# An antibody Fv against a pentapeptide repeat protein

The starting design is an antibody Fv that sits on helices and loops toward the C-terminal end of its target, a pentapeptide repeat-containing protein from Streptophytina. All structures and binding effects here are computational predictions, not experimental measurements.

Target: MSGANFDNADLTEVVMSKAYAVGASFRGADFTNSVLDRVLFNEADLTGASFRNAVLSASTFNDANLTDTIFEDALIGYVDVQKLCRNTTLGEFTRLELGCK

Starting design: VH: EVQLVESGGGLVQPGGSLRLSCVASGLSSSSGLYSWVRQAPGKGLEWVSAIDLSDGSTYYSDSVKGRFTISRDSSMNTLYLQMDSLRVEDTAVYFCARQVIRRYIGFPEFTSILPYWGQGTLVTVSS VL: QSVVTQPPSVSAAPGQKVTISCSGGSFGDGYNTVSWYQQLPGTAPKLLIYDNDQRLSGIPDRFSGSKSGTSATLDITGLQTGDEADYYCGTRGSDGVSVVFGGGTKLTVL

Here is the predicted structure of the unmutated complex.
Amino acid sequence: MSGANFDNADLTEVVMSKAYAVGASFRGADFTNSVLDRVLFNEADLTGASFRNAVLSASTFNDANLTDTIFEDALIGYVDVQKLCRNTTLGEFTRLELGCK
Amino acid sequence: EVQLVESGGGLVQPGGSLRLSCVASGLSSSSGLYSWVRQAPGKGLEWVSAIDLSDGSTYYSDSVKGRFTISRDSSMNTLYLQMDSLRVEDTAVYFCARQVIRRYIGFPEFTSILPYWGQGTLVTVSS
Amino acid sequence: QSVVTQPPSVSAAPGQKVTISCSGGSFGDGYNTVSWYQQLPGTAPKLLIYDNDQRLSGIPDRFSGSKSGTSATLDITGLQTGDEADYYCGTRGSDGVSVVFGGGTKLTVL
């Protein structure tokens, strides 16, 4: 799925463990209740995407665009949260809710 | 954007009942931790109860356990606090608030972080 | 049940600094963080500081928090008359789910 366009896709409840999504576009995509462990979202455009209630263990977001991305109730490992927090596009209240340092 | 508006406060006699409502704009029907915090006149803040909308779990302070019931109506984005067996010491302004819970895999972590508050509704318990 | 202690009042002149302390509770377990709230007269509390020292956007940098050992502090510099309010610290209760607030500190700007 690398480099593909999934803008505004309904990806609710999908299971995409170990997916290679580097540089893909997911603007406004809905991942609510999905299982997304070990997914590489590096360099992806996730503007306005929702990971509400998603499982995100060991997934990476290096250089992704996380503008307006929703992580409410997402399940993320503690170490992975701190890696996610290095992304400067992450919103302030998302940082607060995730526990960014 | 979350906005919280409480209602249902009023005057009630000891032993009576009252139900408070909190209407939330931006409230998801399936996510978030929301709480009630009260403040007796001239006194400090006291956490009362919380509900985890992700799994429906409810939590109560020892001072209200067994007398108060927190619940929700997901179709109306409304939270309730049913208060039974009211006592004079329950007199307070009751605030609805968003409480942060951090869902680390293997250990959810409750916090003392309440970034959004309603303006409160007054409950007076007096004979 | 943990008691969280704050001084009942503090005061200083405009332009000066005050420090509001917060102690007790489960501060010493290392995982418990402190939040700070401002309550202006007749209004709901407003979150100022979370996770000991993280200031919300829109809160002036003259407000700062810290935690050391079993104690936490809120510092307010460059005091203004609009800072007159009650200030509360809050921490997670020993039951792991509740919030325990300090008794509150009334700030008067003289």

Binder residues are marked HC (heavy chain) or LC (light chain) and numbered sequentially along each chain; unmarked residues are the target's. CDR-H3 supplies much of the interface. HC R98 forms salt bridges with E72 and E97, and HC R103 with D73. HC Y104 lies against Y78 and V81, HC I105 follows the loop around I76, and both chains meet F93 and L96.

Each mutant is compared with its parent, the best design so far.

## HC V100P and HC I101Y

Q: How do these CDR-H3 mutations alter recognition of the target?

A: Predicted recognition worsens. HC P100 keeps valine's contact with E97 and adds L96, while HC Y101 only grazes the target. HC R103 trades its D73 salt bridge for a hydrogen bond to that residue's backbone, and HC G32 loses its bond to D73. Proline may distort the loop, but neither mutation is isolated.

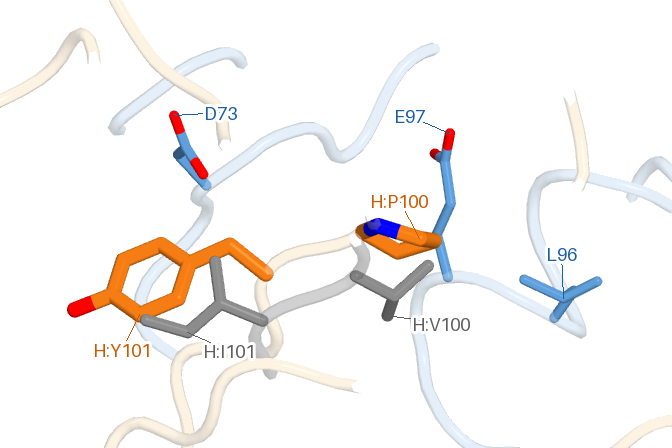
HC V100P and HC I101Y near D73, L96 and E97, with old side chains gray, new ones orange and target residues blue. Here and below, any dashes link polar atoms that lie close in one sampled model; the description keeps to bonds found in a majority of the models.

## HC R103M and LC S57T

Q: Tighter or looser binding after these mutations?

A: Much looser, by prediction. The mutant cannot be placed reliably on the target, so its contacts are unknown. Methionine cannot reproduce arginine's salt bridge with D73, a plausible cost. LC S57, in CDR-L2, bonded to E92 through its backbone, which threonine could in principle also do.

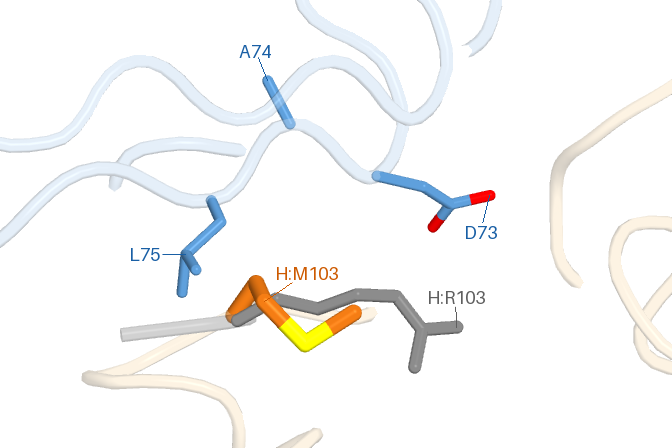
HC R103M with D73, A74 and L75.

## HC S31N and HC R103L

Q: Would ordering this mutant give me a better binder?

A: No, a worse one is expected. In CDR-H1, HC N31 keeps E72 but lets go of R52 and D73. HC L103 leaves D73 for E72 and E97, the binder shifts, and HC R98 loses its salt bridges. The acidic patch is probably left short of positive partners.

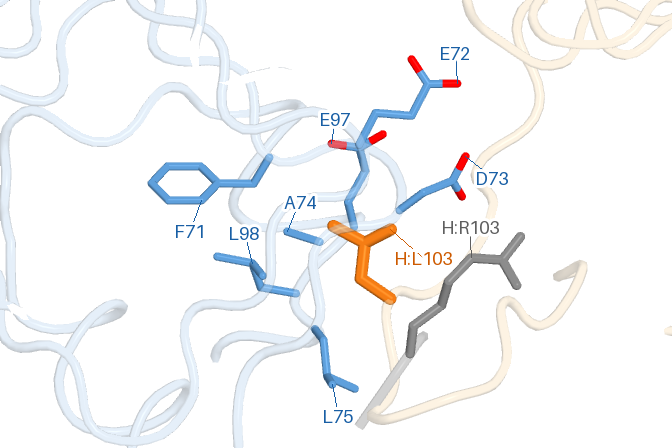
HC R103L beside the F71–L75 stretch, E97 and L98.

## HC R98V and HC R103V

Q: Gain, loss or no change from these mutations?

A: A predicted loss. The arginines' salt bridges to E72, D73 and E97 disappear. In a shifted pose, HC V98 rests on F93 and HC V103 finds no lasting partner. New CDR-H1 hydrogen bonds apparently cannot make up for the missing charges.

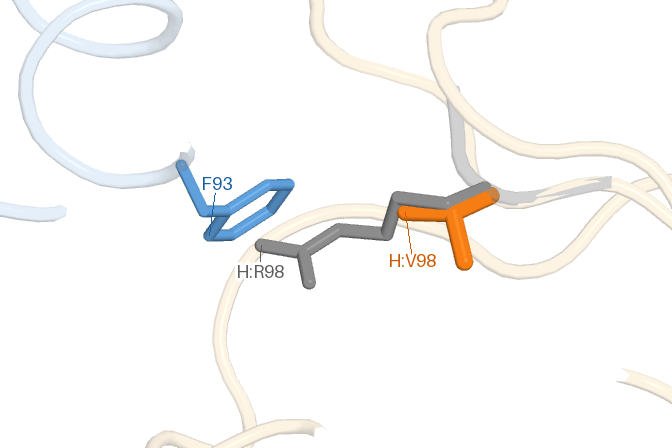
HC R98V near F93, with the old binder laid onto the new pose.

## HC S54V and LC Y50H

Q: These mutations would impair recognition. True?

A: Not true; predicted recognition stays about steady. In CDR-H2, HC V54 packs against D73, which serine only brushed. At the framework position, LC H50 covers L96 as tyrosine did, suggesting that either ring serves. HC V100 loses touch with E97, and the starting design remains the parent.

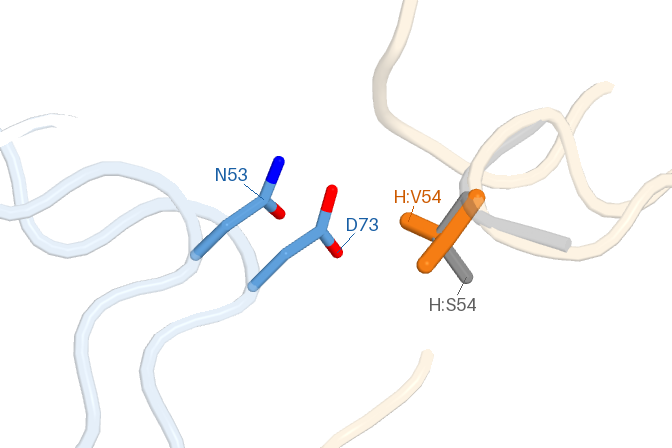
HC S54V with N53 and D73.

## HC D52K, HC V100I and HC P115N

Q: How do these mutations alter recognition?

A: Predicted recognition improves, and this becomes the parent. In CDR-H2, an aspartate with no steady partner gives way to HC K52, which forms a salt bridge with D73. The larger HC I100 reaches F93 and L96 as well as E97. The binder shifts, and HC N115 meets L96 where proline met F93. Charge pairing and fuller hydrophobic packing are both plausible causes, though the credit cannot yet be divided.

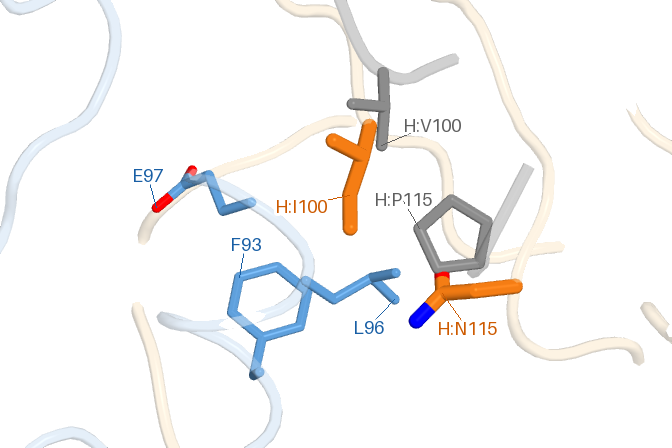
HC V100I and HC P115N with F93, L96 and E97.

## HC S54N, HC I100H and HC I105S

Q: Tighter or looser binding after these mutations?

A: Far looser in the model, and the pose moves. HC N54 gives up serine's packing on R52 and hydrogen bond to E72. HC H100 no longer reaches F93. HC S105 only skims L75, losing isoleucine's packing on L75 and I76 and the backbone bond to I76. Polar side chains probably suit these hydrophobic surfaces poorly.

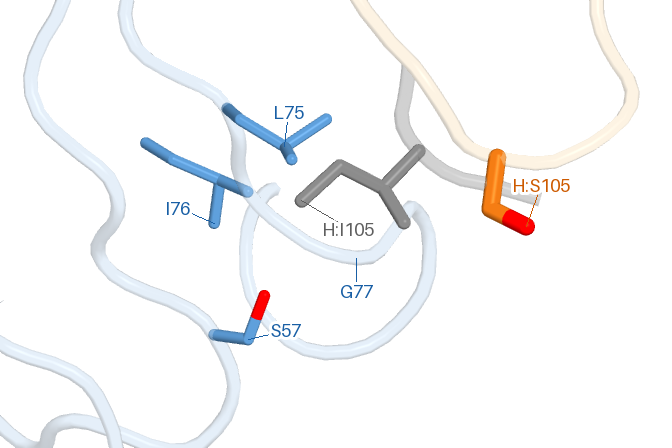
HC I105S with S57, L75, I76 and G77.

## HC F107W, LC D51N and LC Q54I

Q: Would ordering this mutant give me a better binder?

A: No, it is predicted to be worse. HC W107, in CDR-H3, still lies on Y78, and LC I54, in CDR-L2, still lies on K101. LC N51 loses only aspartate's faint contact with G99. These small differences do not explain the result.

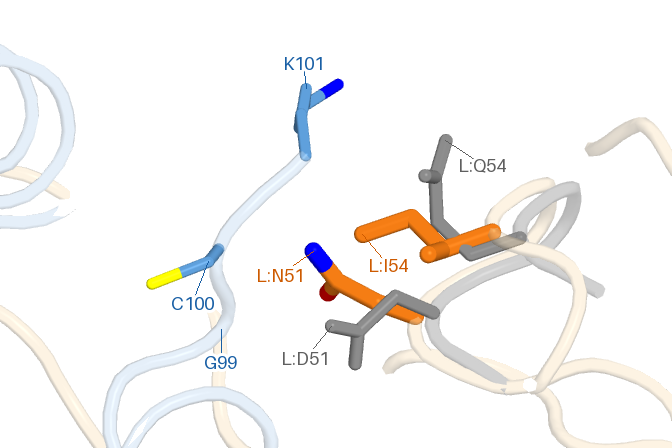
LC Q54I and LC D51N with G99, C100 and K101.

## HC I101V and HC N115P

Q: Gain, loss or no change from these mutations?

A: A predicted gain, and both carry forward. Neither isoleucine nor valine at HC 101 holds a target contact. The restored HC P115 sits on L96 as asparagine did, and neighbouring HC Y116 now packs against F93, although some CDR-H1 contacts lapse. Proline may steady the base of CDR-H3, but its effect is not isolated.

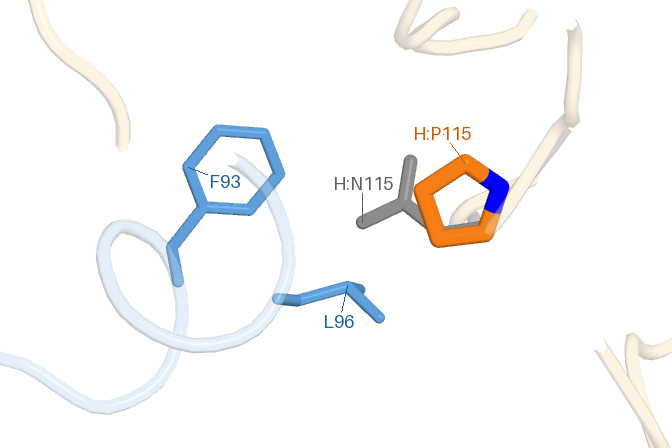
HC N115P with F93 and L96.

## HC P115G and HC Y116N

Q: These mutations would impair recognition. True?

A: True, according to the prediction. The rings that covered L96 and F93 give way to residues that hardly reach them, and glycine may also loosen the loop. A new hydrogen bond from LC Y50 to the C100 backbone apparently does not compensate.

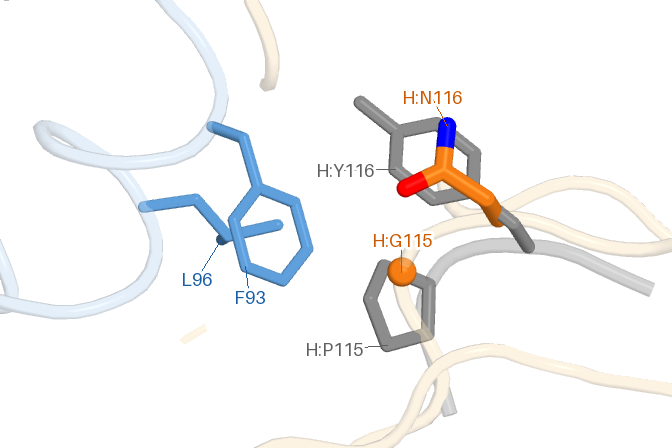
HC P115G and HC Y116N with F93 and L96.

## HC R103K and HC E109M

Q: How do these CDR-H3 mutations alter recognition?

A: Predicted recognition improves, making this the parent. HC R103 was by now only brushing L75, and lysine keeps its charge without any steady contact. HC M109 grazes Y78, whereas glutamate had no lasting partner. The contacts explain little, though shedding a negative charge may help near an acidic target surface.

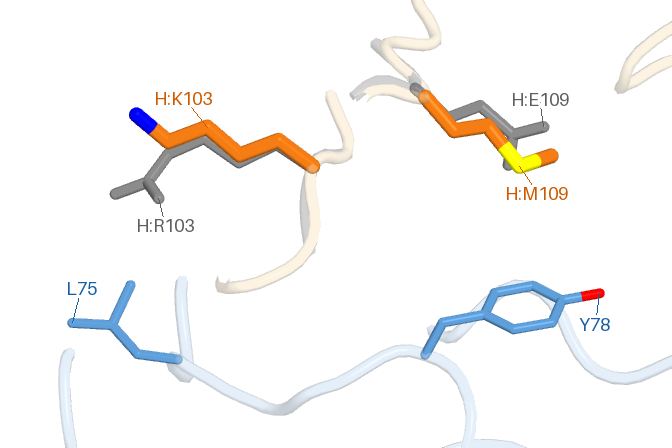
HC E109M and HC R103K with L75 and Y78.

## HC G32R and HC Y104R

Q: Tighter or looser binding after these mutations?

A: Much looser, the model says. HC R32, in CDR-H1, loses glycine's backbone hydrogen bond to E72 and scarcely touches it. HC R104 keeps Y78 but gives up tyrosine's packing on G77 and V81 and its bond to the L98 backbone. Added positive charge seems no substitute for fit.

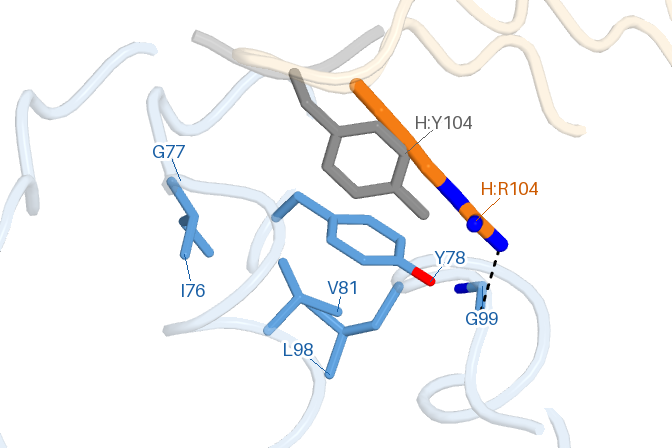
HC Y104R with I76, G77, Y78, V81, L98 and G99.

## HC I100V and HC Y116F

Q: Would ordering this mutant give me a better binder?

A: No, a roughly equivalent one is expected, so the parent stays. HC V100 keeps F93 and E97 but loses L96, while HC R98 regains a salt bridge with E97. HC F116 covers F93 as tyrosine did, suggesting that the ring matters more than the hydroxyl.

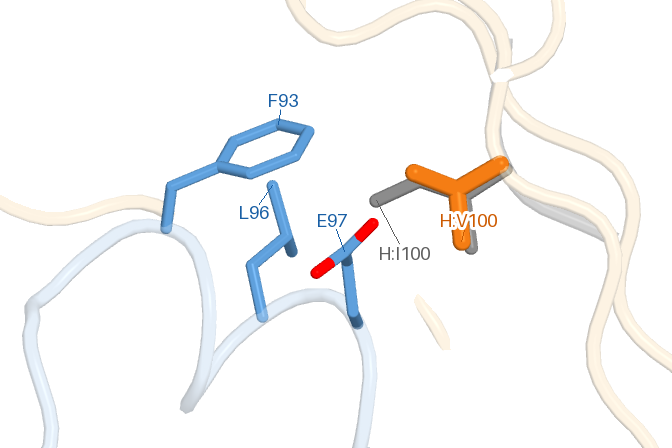
HC I100V with F93, L96 and E97.

## HC S31W and LC Q54T

Q: Gain, loss or no change from these mutations?

A: Essentially no predicted change, and neither is kept. HC W31 spreads over I70, E72 and E97, where serine only grazed R52 and E72. The shorter LC T54 eases off K101, which gains a salt bridge with LC D53. Extra contact need not mean better predicted binding.

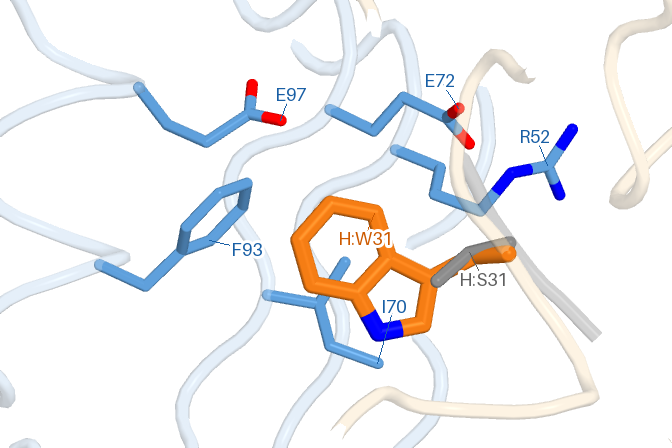
HC S31W with R52, I70, E72, F93 and E97.

## HC Y104G and HC I105L

Q: These mutations would impair recognition. True?

A: True, predicted recognition suffers. Glycine at HC 104 retains none of tyrosine's contacts with G77, Y78, V81 and L98. HC L105 keeps L75 but loses both the packing and the backbone bond at I76, and the binder shifts. Together they probably weaken the grip of the CDR-H3 tip.

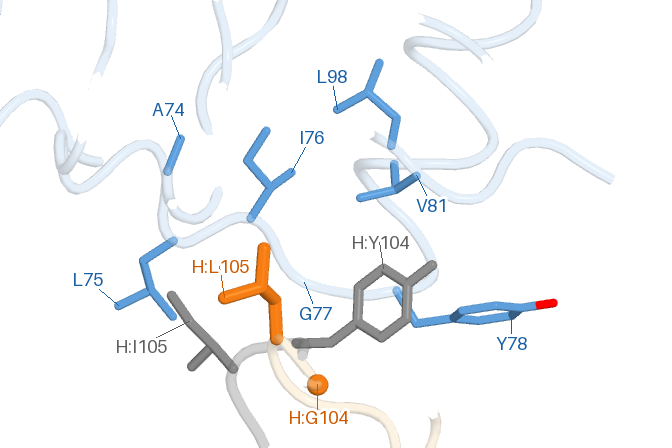
HC I105L and HC Y104G with the A74–Y78 stretch, V81 and L98.

## What this target wants

The best design overall is the mutant that introduced HC R103K and HC E109M, and it also carries HC D52K, HC V100I and HC I101V. It is predicted to be far better than the start, with a confidently modelled interface.

Final design: VH: EVQLVESGGGLVQPGGSLRLSCVASGLSSSSGLYSWVRQAPGKGLEWVSAIKLSDGSTYYSDSVKGRFTISRDSSMNTLYLQMDSLRVEDTAVYFCARQIVRKYIGFPMFTSILPYWGQGTLVTVSS VL: QSVVTQPPSVSAAPGQKVTISCSGGSFGDGYNTVSWYQQLPGTAPKLLIYDNDQRLSGIPDRFSGSKSGTSATLDITGLQTGDEADYYCGTRGSDGVSVVFGGGTKLTVL

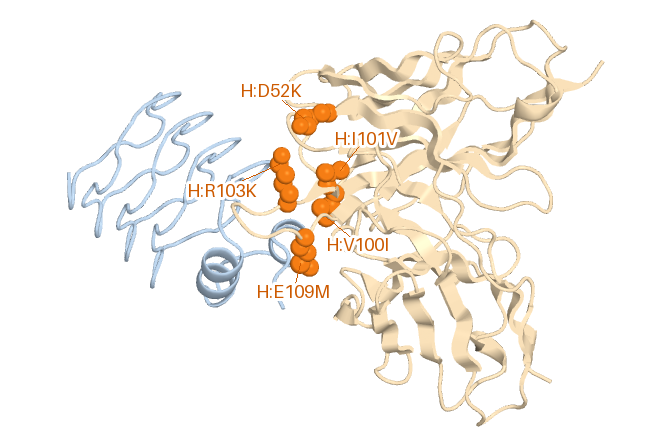
The final complex, with the target pale blue, the binder pale orange and side chains that differ from the start as orange spheres.

The predictions favor a CDR-H3 tip with tyrosine at HC 104, against G77, Y78 and V81, and isoleucine at HC 105, against L75 and I76. These residues and HC R102 also hydrogen-bond to the target's backbone, while HC F107 adds a ring on Y78.

Around F93 and L96, they favor hydrophobic cover: isoleucine or valine at HC 100, proline at HC 115 and an aromatic ring at HC 116, supported by LC Y50 and LC L56. At the acidic patch, they favor HC K52 paired with D73, and the small HC G32 and HC S54 bonding to E72.

The predictions argue against removing the positive charge at HC 103 in the starting pose, replacing hydrophobic contacts with polar residues or glycine, and adding arginine where shape matters. Because mutations always came in groups, these preferences for single positions remain inferences.